# A nanobody against a DUF4404 family protein

Target, a DUF4404 family protein from a Chloroflexota bacterium: MNKQQLHEKLEQLHAELQQAQTVDAGERELLRSLMKDIQELLDRPGDASAHQYHSLGERLSAALLRFELSHPALTASIAQAIDGLNRIGI

Starting nanobody: QVQLAESGGGLVQPGGSLRLSCSASGGVDSILLMGWYRQAPGKQRELVASIILFFAHITNYADSVKGRFTISRDNVEKRVYLEMNNLKPEDTAVYYCNALRNAKYYWGQGTQVTVSS

This is the structural model for those sequences.
């Protein structure tokens, strides 16, 4: 997987996060923050730093642990994005 | 296929300590997280602790175990530990290890922890 393919998966995840239904304020804030991080990276795809990719990986990992039981479909999409980050060597 | 083997369960008195271990074998190269769940008789299985294996040592704990339990990992082998301190009767349950690989969860057979006088 290359950076182009990773960014395509991040676009798909962003759309899925927008459609996610949450039941508490903590989950909603996590989703909003995550969508913002993804959008900022996608707005400047050629300028994304190793720090930005690493930070996104950490935030996706935290979200994965938070949504593990409550949002199984979202968990699958988040896991795929983390796998993509691992494959580009960050 | 990931296979998980738990060990370290047993009988302890309240206030005691136990350390659970879980070893992963098979297709272990792409495991994203491992964790511990528990199920007491008549209750639903609940999260105890989880840890991310790759990016950072990001962990999550159930509120009922924070400050008493610590999840950790062994980077050389795909193995995680659950250190359980200040054990209480309500911690009595079967503890299951799990792992997430390629968007699929795998489960161990479980190990019994009994906290009783």
């Amino acid at each position: 997987m290359n950076k182009q393919q990773l960014h395509e998966k991040l676009e798909q995840l962003h759309a899925e996060l927008q459609q996610a239904q949450t039941v508490d304020a903590g989950e909603r804030e996590l989703l909003r923050s995550l969508m913002k991080d993804i959008q900022e990276l996608l707005d400047r795809p050629g300028d994304a730093s190793a720090h930005q990719y690493h930070s996104l990986g950490e935030r996706l990992s935290a979200a994965l642990l938070r949504f593990e039981l409550s949002h199984p479909a979202l968990t699958a999409s988040i896991a795929q994005a983390i796998d993509g980050l691992n494959r580009i060597g960050i | 296929q990931v296979q998980l083997a738990e060990s370290g369960g047993g009988l302890v008195q309240p206030g005691g300590s136990l350390r659970l271990s879980c070893s992963a074998s098979g297709g272990v190269d792409s495991i994203l997280l491992m964790g511990w769940y528990r199920q007491a008789p008549g209750k639903q299985r609940e999260l105890v602790a989880s840890i991310i294996l790759f990016f950072a040592h990001i962990t999550n704990y159930a509120d009922s175990v924070k400050g008493r339990f610590t999840i950790s990992r062994d980077n050389v082998e795909k193995r995680v530990y659950l250190e359980m301190n200040n054990l209480k009767p309500e911690d009595t349950a079967v503890y299951y290890c799990n792992a997430l690989r390629n968007a699929k969860y795998y489960w161990g057979q479980g190990t019994q922890v009994t906290v009783s006088s």

Residues are numbered sequentially along each chain, without an antibody numbering scheme. All structures and binding effects here are computed estimates that experiments would need to confirm.

The site is largely helical. It offers the hydrophobic target residues Leu64, Leu65, Leu69, Ala76, Ala79 and Ile82, along with the acidic Glu58, Glu68 and Asp83. The nanobody meets it with all three CDR loops and some framework residues. Each variant is compared with the working design, the best so far, beginning with the starting nanobody.

## CDR3 and CDR2 along the helices

Assume Tyr105→Glu is introduced in the binder's CDR3. Is binding predicted to drop?

Result: Yes, it is predicted to drop sharply. Tyr105 lies against target Glu68 and hydrogen-bonds to it, whereas the glutamate variant cannot be placed reliably on the target. Replacing a ring with a negative charge beside another acid probably both removes packing and adds repulsion. Tyr105 stays.

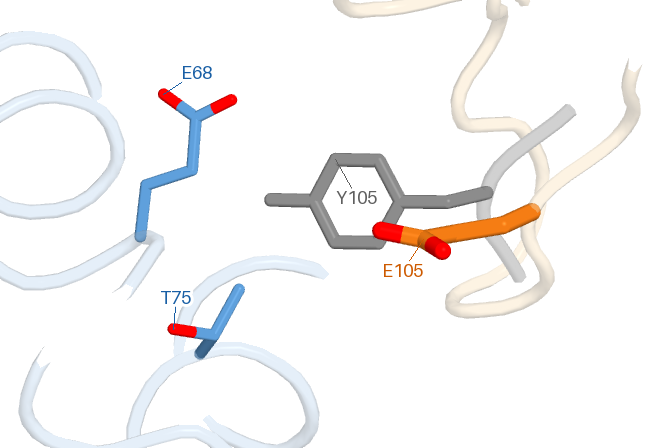
Binder Tyr105→Glu near target Glu68 and Thr75, with the old side chain gray, the new one orange and target residues blue. These views use one predicted model apiece and draw its polar contacts as dashes; the text counts only contacts that most of the models share.

Does combining Phe55→Arg in CDR2 with Tyr105→Phe sacrifice predicted binding strength?

Result: No, predicted strength improves. Phe55 touches target His54, Gly57, Ile82, Leu85 and Asn86; arginine keeps Gly57 and hydrogen-bonds to the backbone of target Ile90. Phe105 gives up the hydrogen bond to target Glu68 but packs against Glu68, Leu69 and Thr75, so a plain ring seems adequate there. Binder Leu32 also gains target Leu64, while binder Ile58 loses target Glu58 and Ala62. Neither mutation can be credited alone, and both enter the working design.

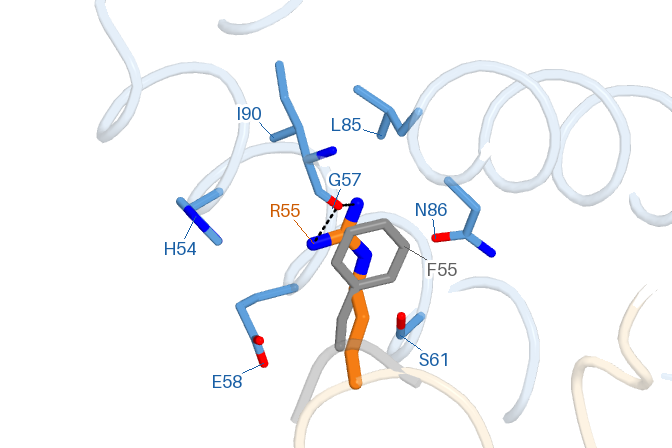
Binder Phe55→Arg with target His54, Gly57, Glu58, Ser61, Leu85, Asn86 and Ile90.

Is Ile58→Leu in CDR2 predicted to be harmful or helpful to the complex?

Result: Helpful, by prediction. Isoleucine rests on target Leu65, while leucine turns to target Ser61 and binder Leu33 picks up Leu65. The side chains are equal in size, so moving the branch point away from the backbone may simply let these neighbors fit the helix better. Leu58 is kept.

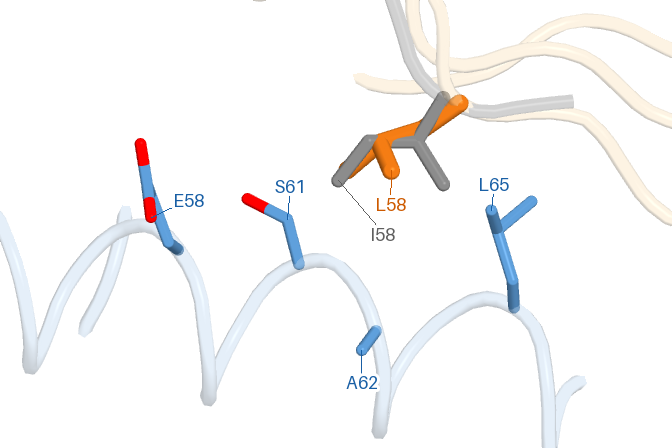
Binder Ile58→Leu with target Glu58, Ser61, Ala62 and Leu65.

Does Lys104→Glu in CDR3 strengthen or weaken the modelled complex?

Result: It does neither, as predicted binding is about the same. Neither side chain makes lasting contact with the target, which probably explains why a charge reversal is tolerated. The working design retains Lys104.

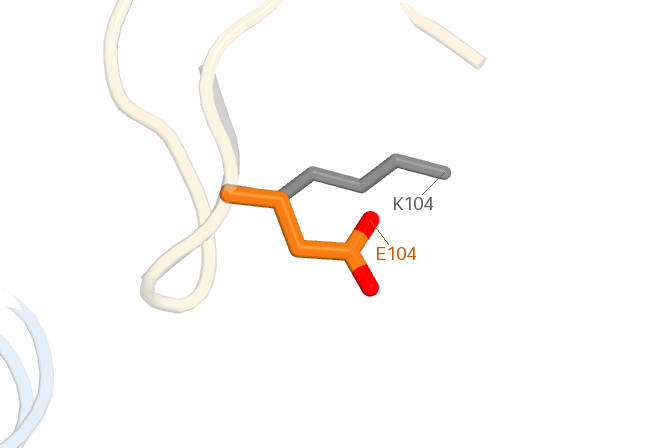
Binder Lys104→Glu, with no target residue close enough to draw.

## CDR1 and its neighbors

Is the variant with Leu32→Phe in CDR1 and Asn102→Glu in CDR3 predicted to bind more strongly?

Result: No, it is predicted to bind far more weakly. Leu32 sits among target Leu64, Ala79 and Ile82. Phenylalanine keeps only Ala79 of these and shifts toward target Asp83. Asn102 just grazes Asp83, and glutamate finds no stable partner. Binder Leu33 and Phe105 also lose target Glu68. A poorly fitting ring or an acid near Asp83 could be responsible, and both mutations are dropped.

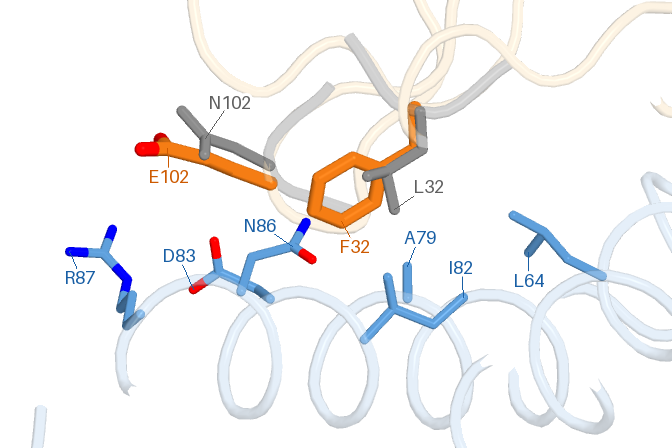
Binder Leu32→Phe and Asn102→Glu with target Leu64, Ala79, Ile82, Asp83, Asn86 and Arg87.

Judge the Leu33→Tyr variant in CDR1: does predicted binding drop?

Result: Yes, predicted binding drops steeply. Leu33 packs against target Leu64, Leu65 and Glu68, but with tyrosine the model finds no dependable arrangement of the complex. The larger ring may be hard to accommodate in this design, though there are no new contacts to confirm that. The working design is unchanged.

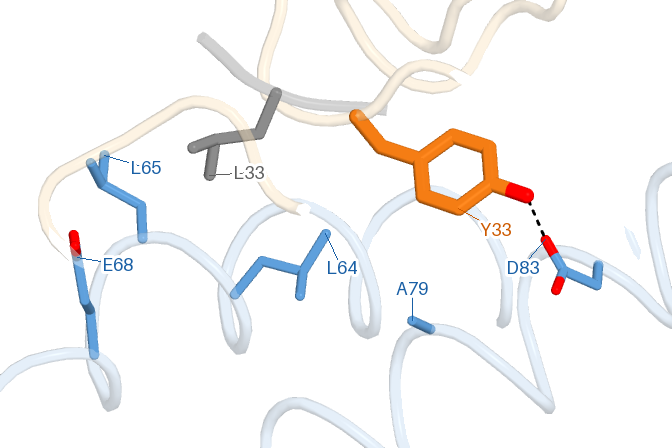
Binder Leu33→Tyr with target Leu64, Leu65, Glu68, Ala79 and Asp83.

## The CDR2 loop

Assume Ala56→Pro is introduced in CDR2. Is binding predicted to drop?

Result: No, it is predicted to rise. Neither alanine nor proline holds a contact with the target here, but the neighbors change. Binder Arg55 gains packing and a salt bridge with target Glu58, and binder His57 hydrogen-bonds to the same acid, although binder Leu33 loses target Leu65. Proline restricts the backbone and plausibly holds the loop in a shape that presents Arg55 to Glu58. Pro56 joins the working design.

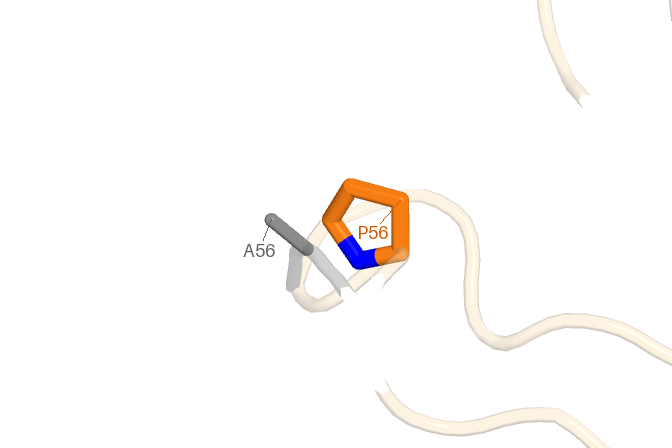
Binder Ala56→Pro, with no target residue near enough to be shown.

Does pairing Phe54→Val with Arg55→Glu sacrifice predicted binding strength?

Result: Yes, much of the predicted strength is lost. Binder position 54 only brushes the target near Asn86 with either side chain. Arg55, however, packs against target Gly57 and Glu58, pairs with the charge of Glu58 and hydrogen-bonds to target Ser61. Glutamate keeps none of this, and binder His57 loses its bond to Glu58 too. Repulsion between the acids is a likely cause, though valine may contribute. Neither mutation is kept.

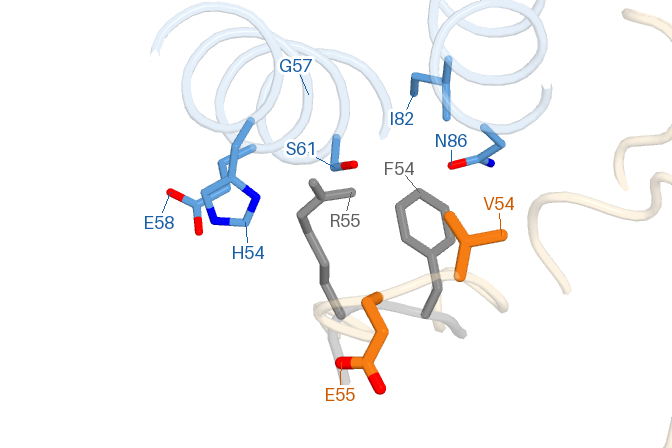
Binder Arg55→Glu and Phe54→Val with target His54, Gly57, Glu58, Ser61, Ile82 and Asn86.

Is Arg55→Gln together with Ala103→Arg in CDR3 predicted to be harmful or helpful?

Result: Very harmful, according to the prediction. Glutamine still touches target Glu58 and hydrogen-bonds to Ser61, but it has no charge for a salt bridge. Arg103 rests on target Ala76 as alanine does, while binder Phe105 and Trp107 lose target Leu69. The missing charge, extra bulk in CDR3 or both may be to blame. Arg55 and Ala103 stay.

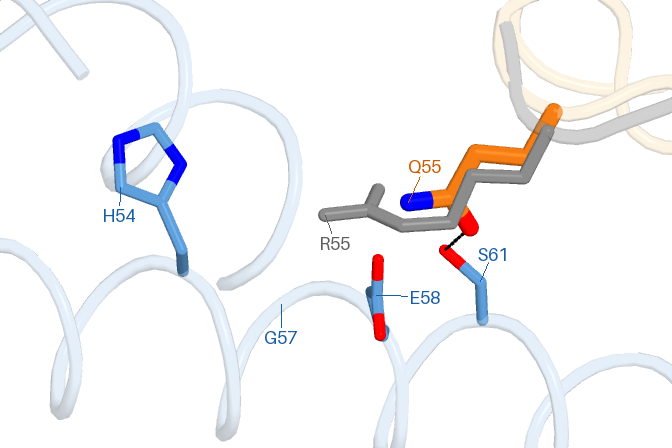
Binder Arg55→Gln with target His54, Gly57, Glu58 and Ser61.

## CDR1 against the hydrophobic patch

Does Leu32→Phe on its own strengthen or weaken the modelled complex?

Result: It weakens the modelled complex greatly. Phenylalanine retains target Ala79 and Ile82, but again exchanges Leu64 for Asp83. With no accompanying mutation, the loss can be assigned to position 32. The flat ring seems to fit this nonpolar patch less well than branched leucine, which is retained.

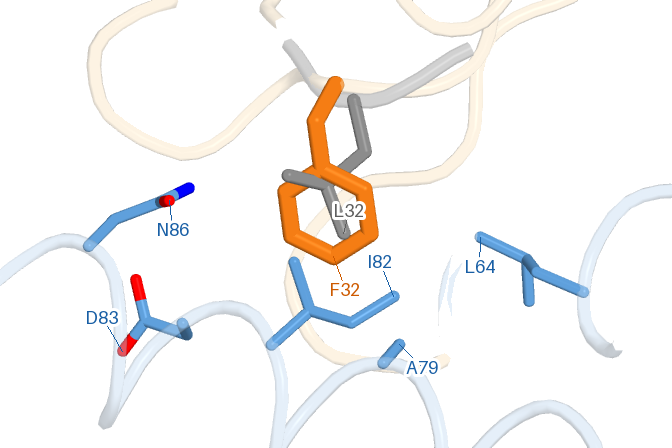
Binder Leu32→Phe with target Leu64, Ala79, Ile82, Asp83 and Asn86.

With Pro56 now in the working design, is the Leu33→Tyr variant predicted to bind more strongly?

Result: Yes, it is predicted to bind more strongly. Leucine here touches target Leu64 and Glu68; tyrosine covers both, adds Leu65 and hydrogen-bonds to Glu68. Binder Leu47 gains target Glu68 and Leu69 as binder Tyr37 lets go of them. Binder Leu58 reaches target Ala62, and binder Asn60 loses its bond to the backbone of target Leu65.

A ring with a hydroxyl suits leucines bordered by an acid. Only Pro56 distinguishes this variant from the earlier Tyr33 variant, so the shape of CDR2 may decide whether the ring fits, although the contacts do not show how. Tyr33 is carried forward.

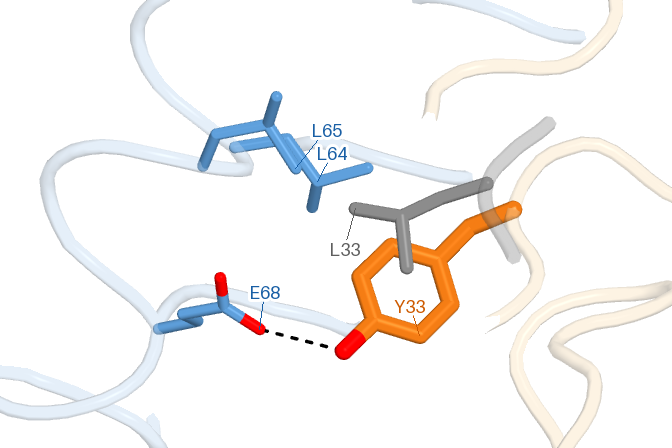
Binder Leu33→Tyr in the Pro56 design, with target Leu64, Leu65 and Glu68.

## CDR2 and CDR3 at the edges of the site

Judge the Arg55→Phe variant, which restores the starting residue: does predicted binding drop?

Result: Yes, predicted binding falls a long way. Phenylalanine lies against target His54, Gly57, Glu58 and Ser61, but forms neither the salt bridge nor the hydrogen bond. Farther off, binder Leu32, Leu100 and Ala103 lose target Leu64, Thr75 and Ala76, respectively. This single mutation suggests that packing cannot replace arginine's polar interactions in the present loop. Arg55 stays.

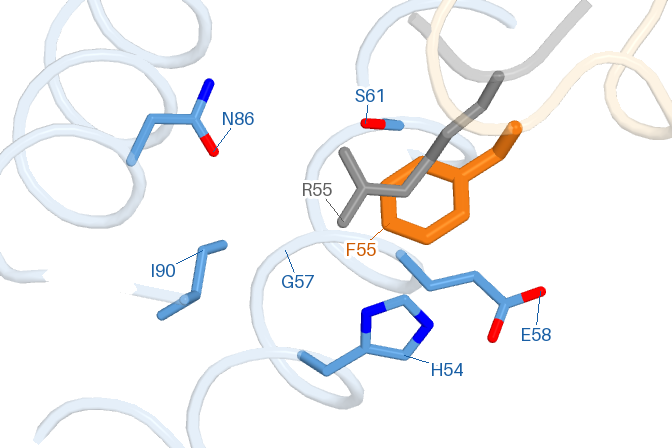
Binder Arg55→Phe with target His54, Gly57, Glu58, Ser61, Asn86 and Ile90.

Assume His57→Tyr in CDR2 and Ala103→Trp in CDR3 are introduced together. Is binding predicted to drop?

Result: Yes, it is predicted to drop heavily. His57 now only skims target Glu58, while Ala103 fits against target Ala76 and Gln80. The variant has no trustworthy modelled position on the target. Tryptophan may be too large for the space alanine occupies, but its effect cannot be separated from tyrosine's. Both mutations are discarded.

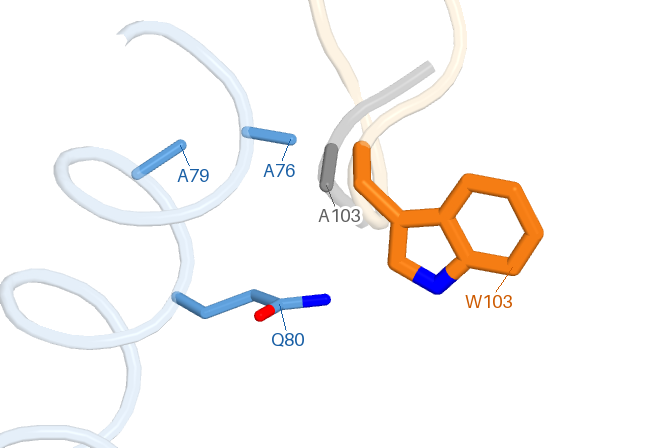
Binder Ala103→Trp near target Ala76, Ala79 and Gln80, with the variant laid onto the working design's pose.

## CDR1 between the acidic residues

Does Tyr33→Thr sacrifice predicted binding strength?

Result: Yes, predicted strength falls. Threonine keeps target Leu64 and Leu65 but loses both the packing and the hydrogen bond with Glu68. Binder Tyr37 takes Glu68 and Leu69 back from binder Leu47, and binder Leu58 leaves target Ala62. Threonine has a hydroxyl, but is apparently too short to bring it to the acid. Tyr33 stays.

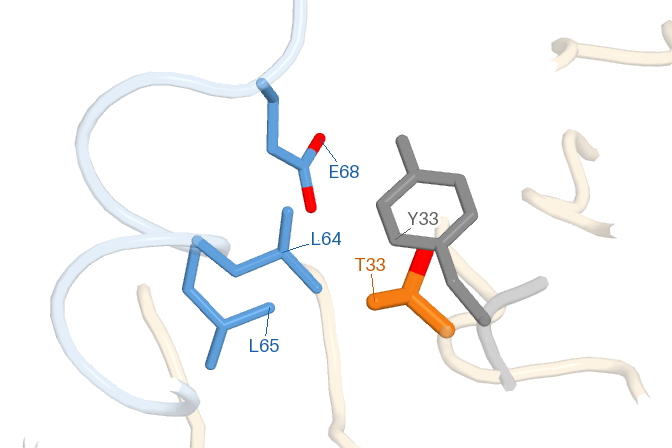
Binder Tyr33→Thr with target Leu64, Leu65 and Glu68.

Is Tyr33→Ser predicted to be harmful or helpful to the complex?

Result: It is predicted to be severely harmful. Of tyrosine's contacts, serine retains only a faint touch on target Leu65. Binder Tyr37 again replaces Leu47 at target Glu68 and Leu69, and binder Asn60 loses its hydrogen bond to Glu68. Serine lacks threonine's methyl group and fares worse, which suggests that covering the target leucines matters as well as reaching the acid. Tyr33 is retained.

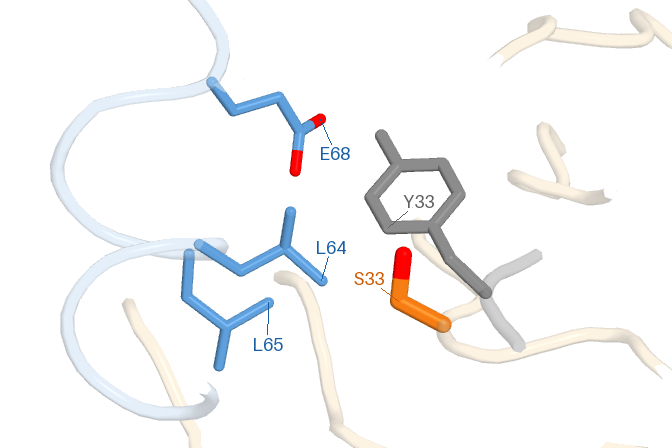
Binder Tyr33→Ser with target Leu64, Leu65 and Glu68.

Does Leu32→Tyr strengthen or weaken the modelled complex?

Result: It weakens the modelled complex considerably. Tyrosine keeps target Ile82, and packs against and hydrogen-bonds to Asp83, but abandons Leu64 and Ala79. Binder Leu100 moves from target Thr75 to Ala79. As with phenylalanine, the ring loses Leu64, and the new hydrogen bond apparently cannot make up for the poorer hydrophobic fit. Leu32 stays.

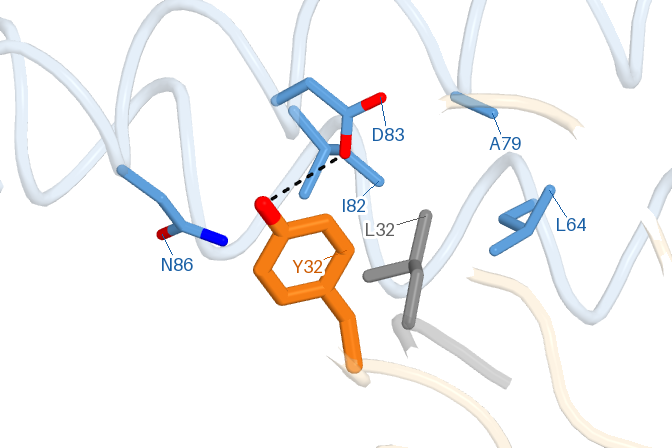
Binder Leu32→Tyr with target Leu64, Ala79, Ile82, Asp83 and Asn86.

## The whole interface

The best design carries Leu33→Tyr, Phe55→Arg, Ala56→Pro, Ile58→Leu and Tyr105→Phe. Its interface is modelled with confidence, and it is predicted to bind far better than the starting nanobody.

Final sequence: QVQLAESGGGLVQPGGSLRLSCSASGGVDSILYMGWYRQAPGKQRELVASIILFRPHLTNYADSVKGRFTISRDNVEKRVYLEMNNLKPEDTAVYYCNALRNAKFYWGQGTQVTVSS

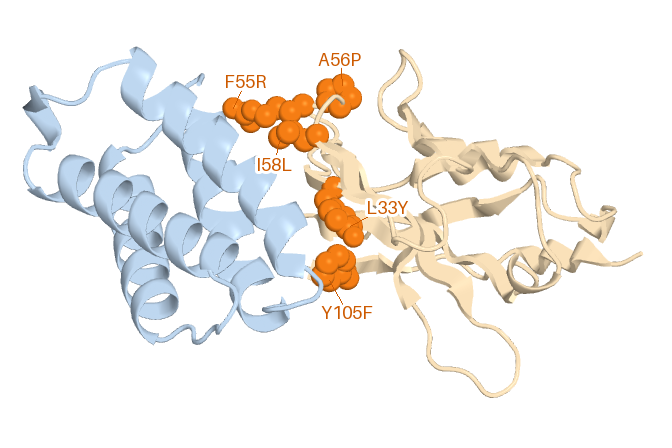
The whole final complex, with the target pale blue, the binder pale orange and side chains that differ from the start as orange spheres.

The predictions favor a close hydrophobic fit flanked by partners for target Glu58 and Glu68. Binder position 32 prefers leucine against target Leu64, Ala79 and Ile82. Position 33 prefers tyrosine, which covers target Leu64 and Leu65 and bonds to Glu68, though this benefit appears only with proline at 56. Position 55 favors arginine facing target Glu58 and Ser61, with leucine at 58 packing nearby. In CDR3, the favored design keeps a small alanine at 103 against target Ala76 and Gln80, and a phenylalanine at 105 against target Thr75.

The predictions argue against aromatic rings at binder position 32, short polar side chains at 33, giving up the positive charge at 55, and glutamate at 105. Bulky residues at 103 also look unfavorable, although they appear only alongside other mutations.